# Substitutions in an antibody Fv against a Rieske domain-containing protein

The target was a Rieske domain-containing protein from Microbacteriaceae.

Target sequence: MVLPFPPDCPPDDAVSMEGTFYRLAVRGLAVDDSTTPACWLRPYETRKGDLYAKEHECAAHGLSLFGSKDDLDEARDINPRIAAKPVAAVTITTADGVLKHTPTDASASHHDWWTEPYDLIPEAIIIEAPREVA

Starting Fv, with heavy (H:) and light (L:) chains each numbered sequentially: VH: QITLKESGPTLVKPTQTLTLTCTFSGFSRSSSDVIISWIRQPPGKALEWLASINWEDNKAYNPSLKSRLTVTKDTSKNQVVLTMTNMDPVDTATYYCARFDDYALAYWGQGTLVTVSS VL: DIQMTQSPSSLSTSVGDRVTITCRASQDIIYFFAWYQQKPGKAPKLLIYDATTLQSGVASRFSGSGSGTDFTFTISSLQPEDVATYFCQQTLLFPLTFGQGTKLEIK

The two are predicted to dock like this:
Amino acid sequence: MVLPFPPDCPPDDAVSMEGTFYRLAVRGLAVDDSTTPACWLRPYETRKGDLYAKEHECAAHGLSLFGSKDDLDEARDINPRIAAKPVAAVTITTADGVLKHTPTDASASHHDWWTEPYDLIPEAIIIEAPREVA
Amino acid sequence: QITLKESGPTLVKPTQTLTLTCTFSGFSRSSSDVIISWIRQPPGKALEWLASINWEDNKAYNPSLKSRLTVTKDTSKNQVVLTMTNMDPVDTATYYCARFDDYALAYWGQGTLVTVSS
Amino acid sequence: DIQMTQSPSSLSTSVGDRVTITCRASQDIIYFFAWYQQKPGKAPKLLIYDATTLQSGVASRFSGSGSGTDFTFTISSLQPEDVATYFCQQTLLFPLTFGQGTKLEIK
Repeated sequence: MVLPFPPDCPPDDAVSMEGTFYRLAVRGLAVDDSTTPACWLRPYETRKGDLYAKEHECAAHGLSLFGSKDDLDEARDINPRIAAKPVAAVTITTADGVLKHTPTDASASHHDWWTEPYDLIPEAIIIEAPREVA
Repeated sequence: QITLKESGPTLVKPTQTLTLTCTFSGFSRSSSDVIISWIRQPPGKALEWLASINWEDNKAYNPSLKSRLTVTKDTSKNQVVLTMTNMDPVDTATYYCARFDDYALAYWGQGTLVTVSS
Repeated sequence: DIQMTQSPSSLSTSVGDRVTITCRASQDIIYFFAWYQQKPGKAPKLLIYDATTLQSGVASRFSGSGSGTDFTFTISSLQPEDVATYFCQQTLLFPLTFGQGTKLEIK
């Protein structure tokens, strides 16, 4: 069951944005397929949520996105598990919640997206198949 | 190459506290996605997950055993330590440490059999 | 807690036969699912993760299929070295939970 955001979430410095962002999708979807709910699990909906410290609880309710296709491609070059997933493109409007640029060591274009409504299952399209990994 | 090895006593009396150490090598100490887990298996029975700990010292415990379990780590020694209090003969099992690689328990130690008896 | 129910509990078949083992989750786990092989006296060995993806170094005669709640493990042509107990596992939520195992023997 998807839960409402905890107190003080989304962060005060998250802002409305619009544009195309990228998400790692689930296996089995072909290029030009639409995504499914399984592509949009928040970290708290999986075992990862039990391993978030309380001060990071808000981030566990956000969806991870790549802000740049090039950045995603670099991540796929170095991590076979990322390379093995199809890539979805999602078009975000200012009505779809707020985002924050949250760079990580693995992705300079990483964003967290707190959707509006909090349980949104976005419409997105698969734009790239999994890479063959050796 | 990634290795894990369990160490600790093989015989424990009822009510005593079991302390097991997992010594690991061959992986980066800064990987936040790496989870070291403890799993046990009573002879001839199913595997039972006990506890997990990540690099940032966040922990998860099997709810049925949580009051008896503590997991800690010492990254300077490449060790994870499991403590289980109030041991009982039903806790006789092989205890494994294993590494969870974001998708599955991909690397396992050889296991150590712990027998709980008078 | 997510319960994993394996079937059958034991199976005896001939070298060269196709082997099928099934596992059912008590709730939708999408593809957060793995298969392990365990030989007597040894630690489990990961064979398949994400329901269908073969772990590196695992023979191509092993395969997995399914998603959601129903999962299948297949050995296309049984070999003598495949005598073992096989376990399924869900990886979606803590507590991590395993099936009770399927003991595979050769007639």

Every structure and every change in binding here was predicted by computer, and none was measured in the lab.

## L:Q55E and L:L93R

The first mutant combined L:Q55E in CDR-L2 with L:L93R in CDR-L3, and it was predicted to be a better binder than the starting design. L:Gln55 had made no steady contact, whereas the glutamate formed a salt bridge with the target's Arg81. L:Arg93 rested against target Thr46, as the leucine had, but also hydrogen-bonded to the backbone of Tyr44 and Glu45 and paired with Asp50.

Both new charges found partners and the pose shifted, so neither substitution could take sole credit. This mutant became the parent sequence.

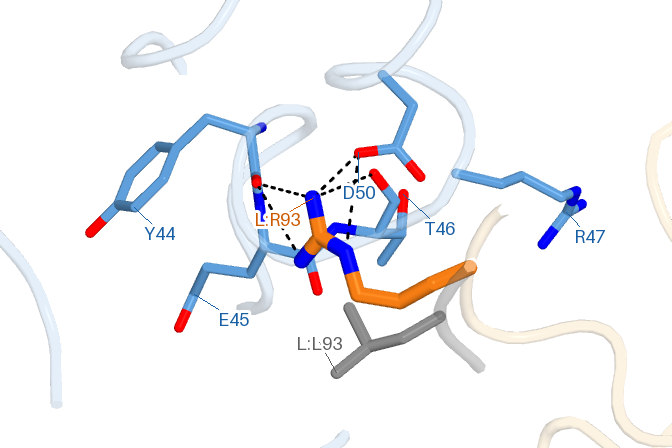
L:L93R is shown with target Tyr44, Glu45, Thr46 and Asp50, with the old side chain gray, the new one orange and the target's residues blue. In every panel, a dashed line is a polar contact in that particular model; a bond that most other predictions lack is treated as absent in the text.

## H:Y103D

The H:Y103D substitution in CDR-H3 boosted predicted affinity for the target. The tyrosine had lain against target Arg81 and Lys85, while the aspartate formed a salt bridge with Arg27. Around it, L:Asp50 also paired with Arg27, and H:Asp102 switched from target Lys48 to Lys85. An acid probably suited these basic surroundings better than a ring did, and it joined the parent sequence.

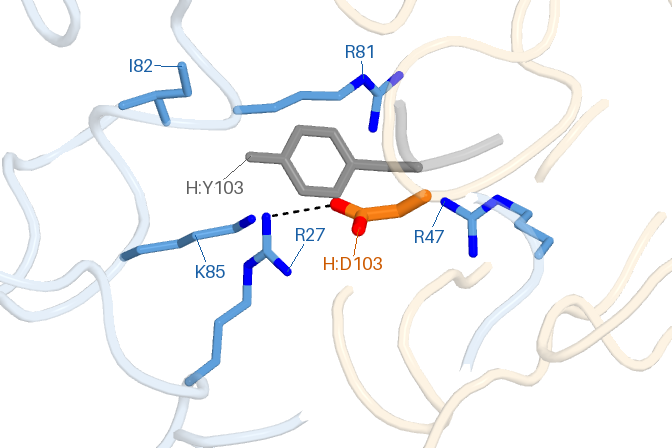
H:Y103D is shown among target Arg27, Arg47, Arg81 and Lys85.

## L:R93N

With L:R93N, the binder was expected to bind far less tightly than the parent sequence. The arginine had held the target backbone from Tyr44 through Thr46 and bridged to Asp50, but asparagine only grazed this stretch. The contacts with target Arg27 went too. Asparagine presumably lacked the reach and charge for the job, so the arginine stayed.

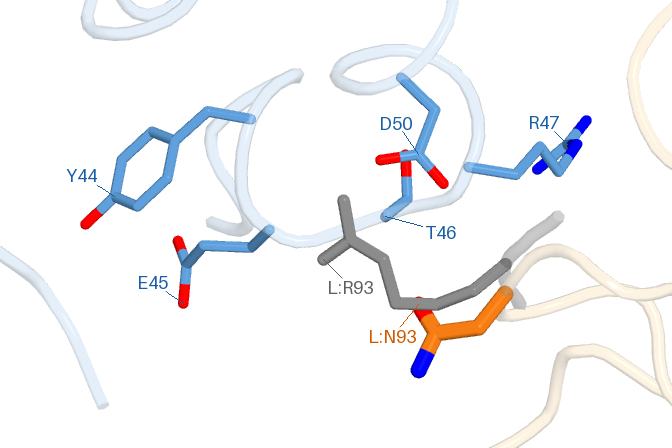
L:R93N is shown beside target Tyr44 through Arg47 and Asp50.

## H:R29Y and H:F100S

Together, H:R29Y in CDR-H1 and H:F100S in CDR-H3 left predicted binding about unchanged. Neither residue at H:29 had a steady partner, and serine gave up the phenylalanine's contact with target Arg47. Contacts with target Arg27 were lost as well, while the H:Asp103 backbone found Arg47 and L:Tyr31 met target Leu29. Those gains may have offset the losses. The parent sequence was kept.

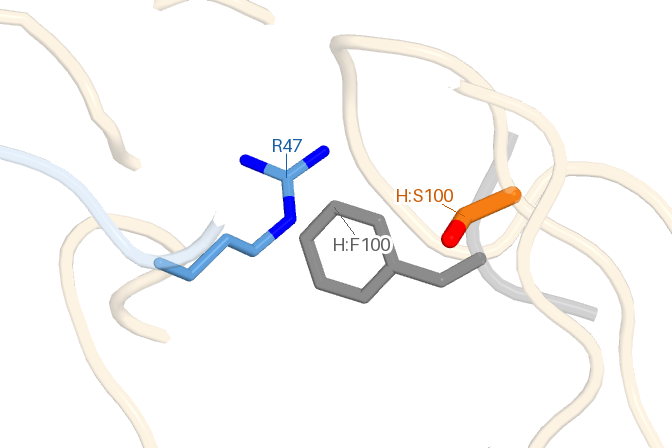
H:F100S is shown next to target Arg47.

## H:F100W and H:D103Y

The computed verdict on H:F100W with H:D103Y was greatly reduced binding. Tryptophan leaned on target Arg47 as phenylalanine had. H:Tyr103 traded the salt bridge to target Arg27 for a hydrogen bond and lay against Arg27, Arg81 and Lys85, while L:Arg93 let go of target Glu45 and Thr46. Extra bulk and lost charge in CDR-H3 could both have contributed, and neither substitution was retained.

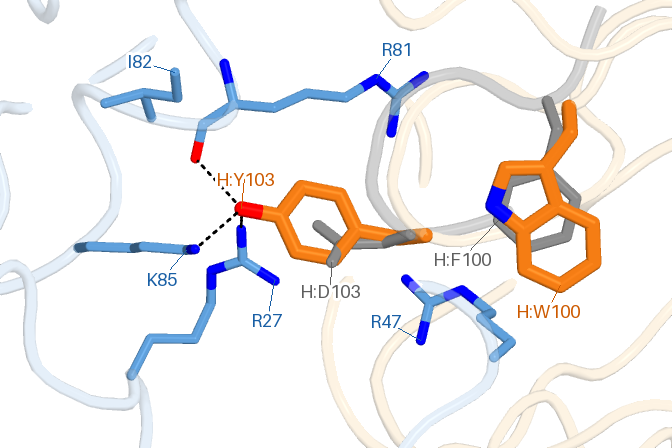
H:F100W and H:D103Y are shown with target Arg27, Arg47, Arg81 and Lys85.

## L:L92D

Given L:L92D in CDR-L3, predicted binding dropped sharply. The leucine had sat against target Thr46, with a hydrogen bond joining its backbone to that of Arg47. The mutant could not be placed reliably on the target, so its contacts were unknown. One possibility was that a short, charged side chain made a poor surface for Thr46 to rest on. The leucine remained.

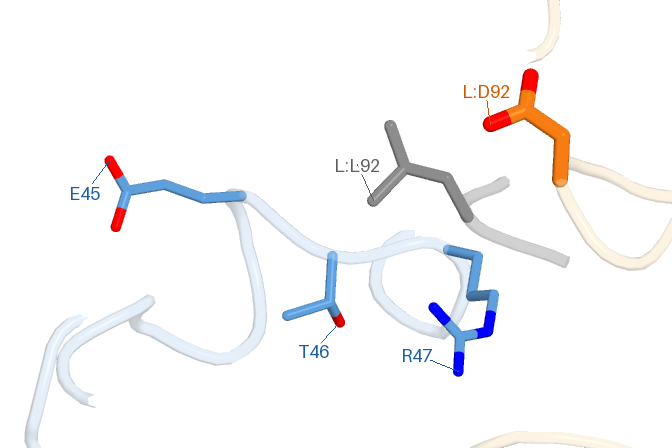
L:L92D is shown with target Glu45, Thr46 and Arg47.

## H:D101E

The H:D101E mutant, altered in CDR-H3, was predicted to be a far worse binder than the parent sequence. The aspartate had formed a salt bridge with target Arg81. Glutamate kept the charge and added just one methylene, yet no dependable pose emerged. That suggested geometry mattered here as well as charge, although there were no contacts to confirm it. The aspartate was kept.

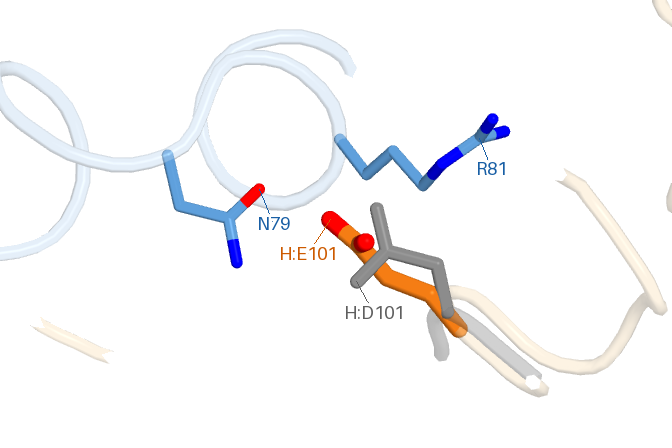
H:D101E is laid onto the parent sequence's pose, beside target Asn79 and Arg81.

## H:K59E and L:S56L

The pairing of H:K59E in CDR-H2 with L:S56L in CDR-L2 left modelled affinity about where it was. Lysine and glutamate alike only brushed target Leu51. L:Ser56 had skimmed target Ala134, the leucine settled against Val133, and H:Asp101 gained a hydrogen bond to target Asn79. Both substituted sites seemed peripheral, and the parent sequence stood.

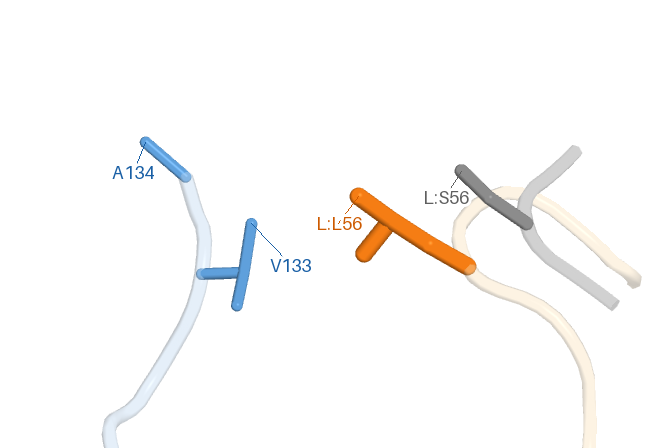
L:S56L is shown near target Val133 and Ala134.

## H:F100Y and L:L92Q

With H:F100Y and L:L92Q, the binder was expected to bind much less tightly. Tyrosine preserved the ring's contact with target Arg47. Glutamine kept the backbone hydrogen bond to Arg47 but lost the leucine's contact with Thr46, and H:Asp103 and L:Tyr49 parted from target Arg27. As with L:L92D, this hinted that L:92 needed a nonpolar side chain, though H:F100Y may have shared the blame. The pair was dropped.

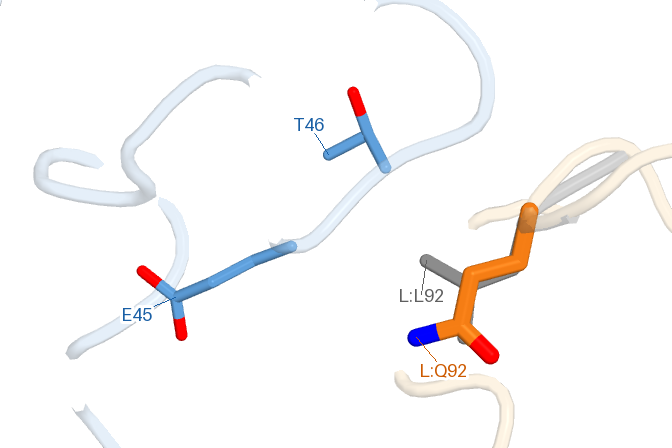
L:L92Q is shown beside target Glu45 and Thr46.

## L:E55R and L:F94E

L:E55R in CDR-L2 and L:F94E in CDR-L3 greatly weakened predicted binding. No trustworthy pose emerged, leaving only the old contacts as clues. L:Glu55 had paired with target Arg81, which an arginine would probably repel. L:Phe94 had covered target Arg47, Asp50 and Leu51, where glutamate would remove a ring and might approach a like charge. Neither substitution went forward.

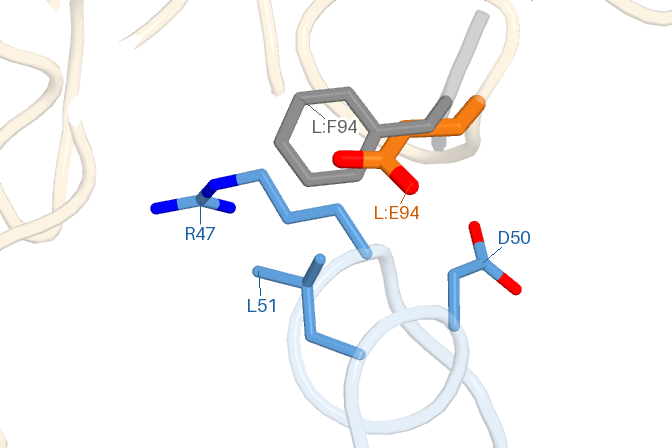
L:F94E is shown with target Arg47, Asp50 and Leu51.

## H:I35E and H:F100M

The computed verdict on H:I35E in CDR-H1 with H:F100M in CDR-H3 was improved binding. Glutamate kept the isoleucine's contact with target Leu51 and added a salt bridge to Arg47, while methionine took the phenylalanine's place against that arginine. The pose shifted, H:Asp103 moved from target Arg27 to Arg47, and new hydrogen bonds linked H:Asn54 to the Leu51 backbone and H:Tyr107 to target Arg81.

Arg47 now had acidic partners and a flexible nonpolar neighbor, a plausible source of the gain, although the substitutions were not separated. Both entered the parent sequence.

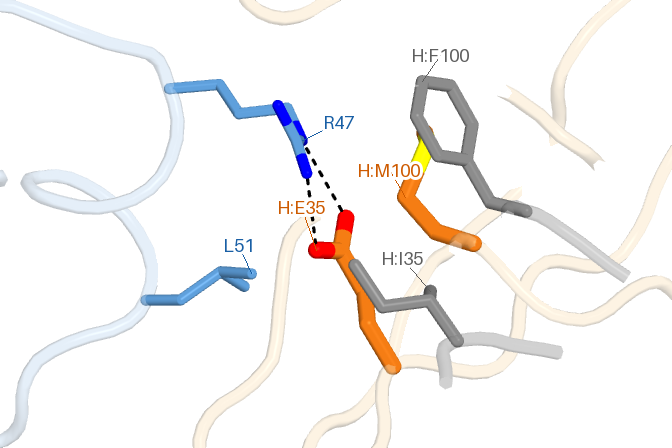
H:I35E and H:F100M are shown with target Arg47 and Leu51.

## H:A60D and H:M100D

Given H:A60D in CDR-H2 and H:M100D in CDR-H3, predicted binding fell steeply. H:Ala60 had scarcely reached target Leu51, and its replacement put a negative charge close to target Asp50. H:Asp100 exchanged the methionine's packing for a salt bridge with target Arg47, while the hydrogen bonds from H:Asn54 and H:Tyr107 disappeared. Repulsion and lost contacts may have outweighed the added charge pairing, and the mutant was set aside.

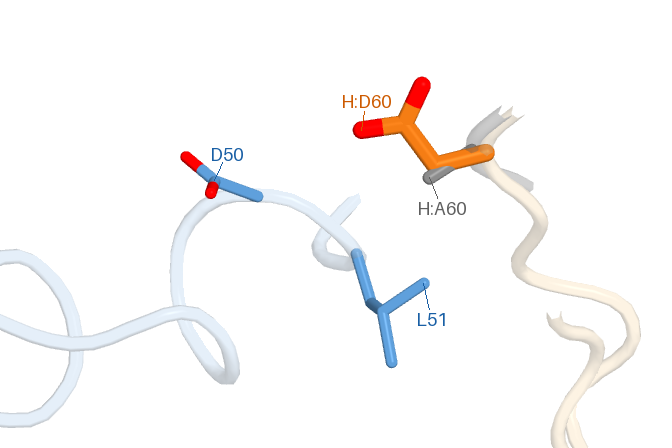
H:A60D is shown near target Asp50 and Leu51.

## H:D103Y

The single H:D103Y mutant was predicted to be a worse binder than the parent sequence. The restored tyrosine lay against target Arg47 and Lys48 but gave up the aspartate's salt bridge to Arg47, and L:Thr91 lost its backbone hydrogen bond to the same residue. Even with a different arginine as its partner, this position seemed to prefer a negative charge. The aspartate stayed.

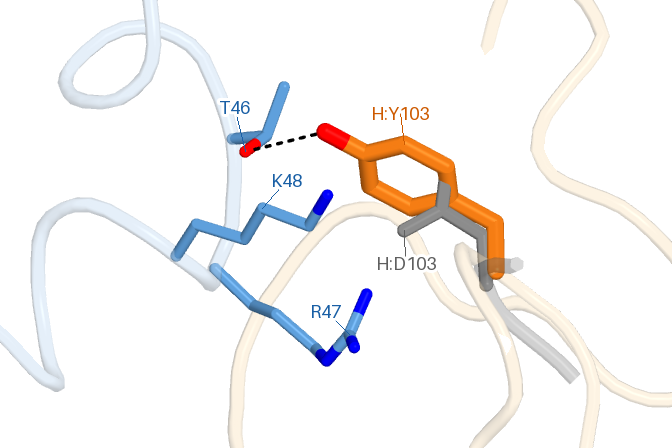
H:D103Y is shown beside target Thr46, Arg47 and Lys48.

## L:F94Q

The L:F94Q substitution in CDR-L3 compromised predicted affinity. Glutamine still touched target Arg47 and Asp50 but lost the phenylalanine's contact with Leu51, and the L:Thr91 backbone again released Arg47. A polar amide was probably a poor stand-in for a broad hydrophobic ring, and the phenylalanine was retained.

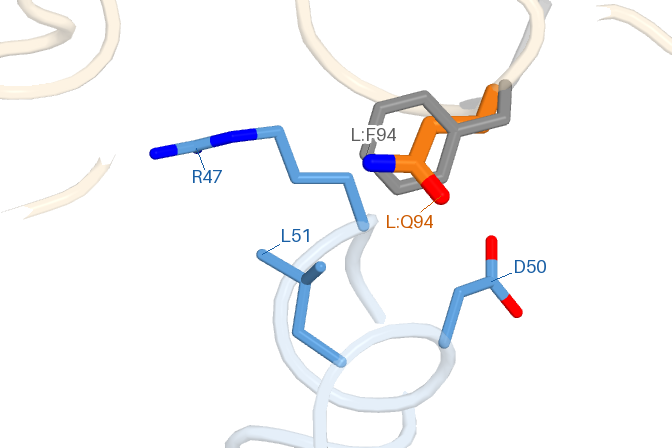
L:F94Q is shown with target Arg47, Asp50 and Leu51.

## H:D101Y and L:F94Q

With H:D101Y and L:F94Q together, the binder was expected to bind less tightly than the parent sequence. Tyrosine replaced the salt bridge to target Arg81 with packing and a backbone hydrogen bond, and also bonded to Asn79. This time the glutamine kept all the phenylalanine's partners, including target Leu51, but H:Asn54 and H:Tyr107 lost their hydrogen bonds. The contacts pointed to no single cause, and the parent sequence was unchanged.

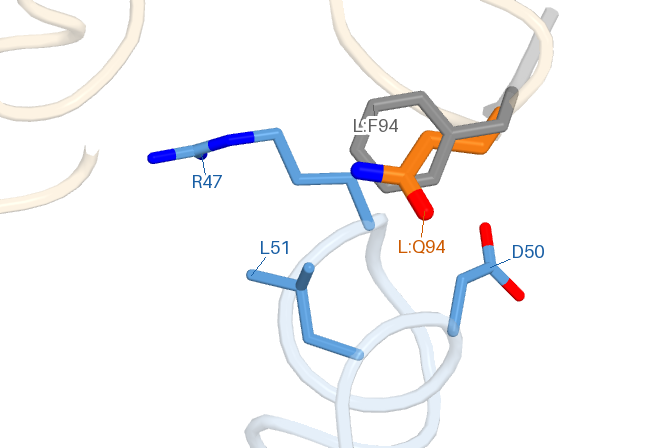
L:F94Q is shown in this double mutant beside target Arg47, Asp50 and Leu51.

## H:M100F and L:R93L

H:M100F and L:R93L, both returns to starting residues, weakened modelled binding. Phenylalanine met target Arg47 as methionine had. Leucine stayed against target Thr46 but could not supply the arginine's hydrogen bonds to the backbone of Glu45 and Thr46. That loss was a likely contributor, in line with L:R93N, though the phenylalanine's part was unresolved. Neither reversion was kept.

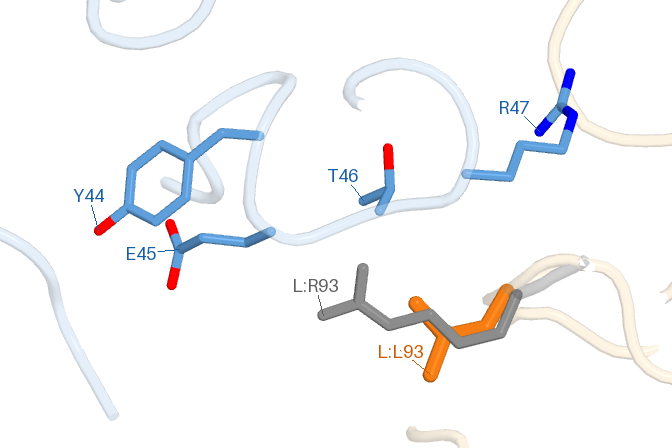
L:R93L is shown alongside target Tyr44 through Arg47.

## H:A60V and H:D102E

The computed verdict on H:A60V in CDR-H2 with H:D102E in CDR-H3 was improved binding. Where alanine had only grazed target Leu51, valine rested against Asp50 without bringing a like charge. H:Glu102 kept the aspartate's contact with target Arg81 and its salt bridge to Lys85, and now reached Ile82, while H:Asp101 gained a hydrogen bond to target Asn79. Slightly larger side chains may have filled the interface better at either site. Both were carried forward.

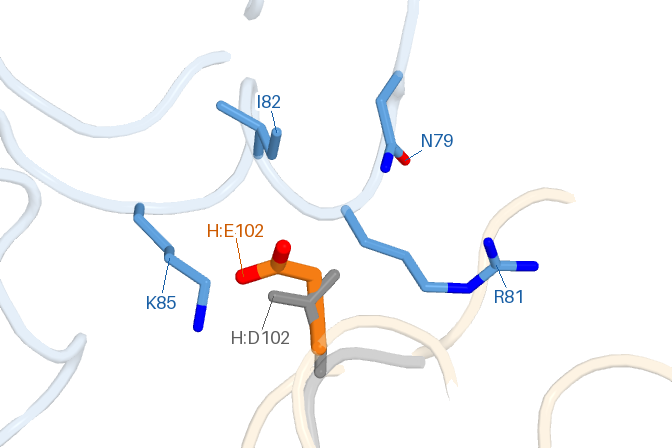
H:D102E is shown with target Asn79, Arg81, Ile82 and Lys85.

## The accumulated substitutions

That mutant was the best design overall, predicted to bind far better than the start and with a confidently modelled interface. It carried H:I35E, H:A60V, H:F100M, H:D102E, H:Y103D, L:Q55E and L:L93R.

Final sequence: VH: QITLKESGPTLVKPTQTLTLTCTFSGFSRSSSDVEISWIRQPPGKALEWLASINWEDNKVYNPSLKSRLTVTKDTSKNQVVLTMTNMDPVDTATYYCARMDEDALAYWGQGTLVTVSS VL: DIQMTQSPSSLSTSVGDRVTITCRASQDIIYFFAWYQQKPGKAPKLLIYDATTLESGVASRFSGSGSGTDFTFTISSLQPEDVATYFCQQTLRFPLTFGQGTKLEIK

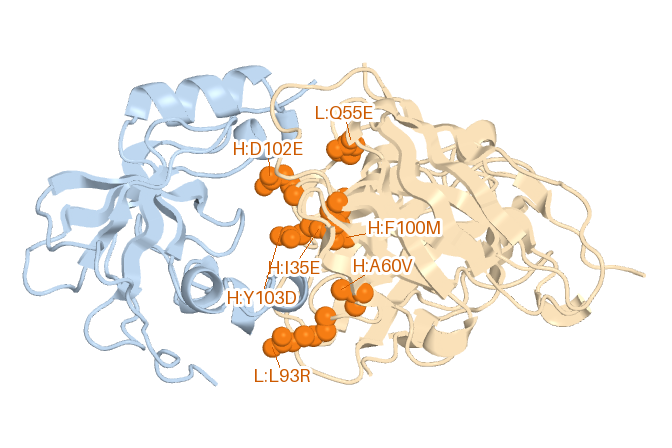
The whole final complex is shown with the target pale blue, the binder pale orange and the side chains that differ from the start as orange spheres.

So what did this target want from a binder? The predictions favored well-placed acids facing its basic residues: H:Glu35 and H:Asp103 at Arg47, H:Asp101 and L:Glu55 at Arg81, and H:Glu102 at Lys85. Single substitutions supported the aspartates at H:101 and H:103, whereas the glutamates each arrived as part of a pair.

Along the target's stretch from Tyr44 to Leu51, the predictions favored a nonpolar leucine at L:92, a long hydrogen-bonding arginine at L:93 and an aromatic ring at L:94. Methionine at H:100 and valine at H:60 fitted the best design, though neither position was ever varied alone.

They disfavored tyrosine at H:103, a longer acid at H:101, a short amide at L:93, and polar or acidic replacements at L:92 and L:94. Less certainly, they argued against like charges facing each other, such as an acid at H:60 near target Asp50 or an arginine at L:55 near target Arg81.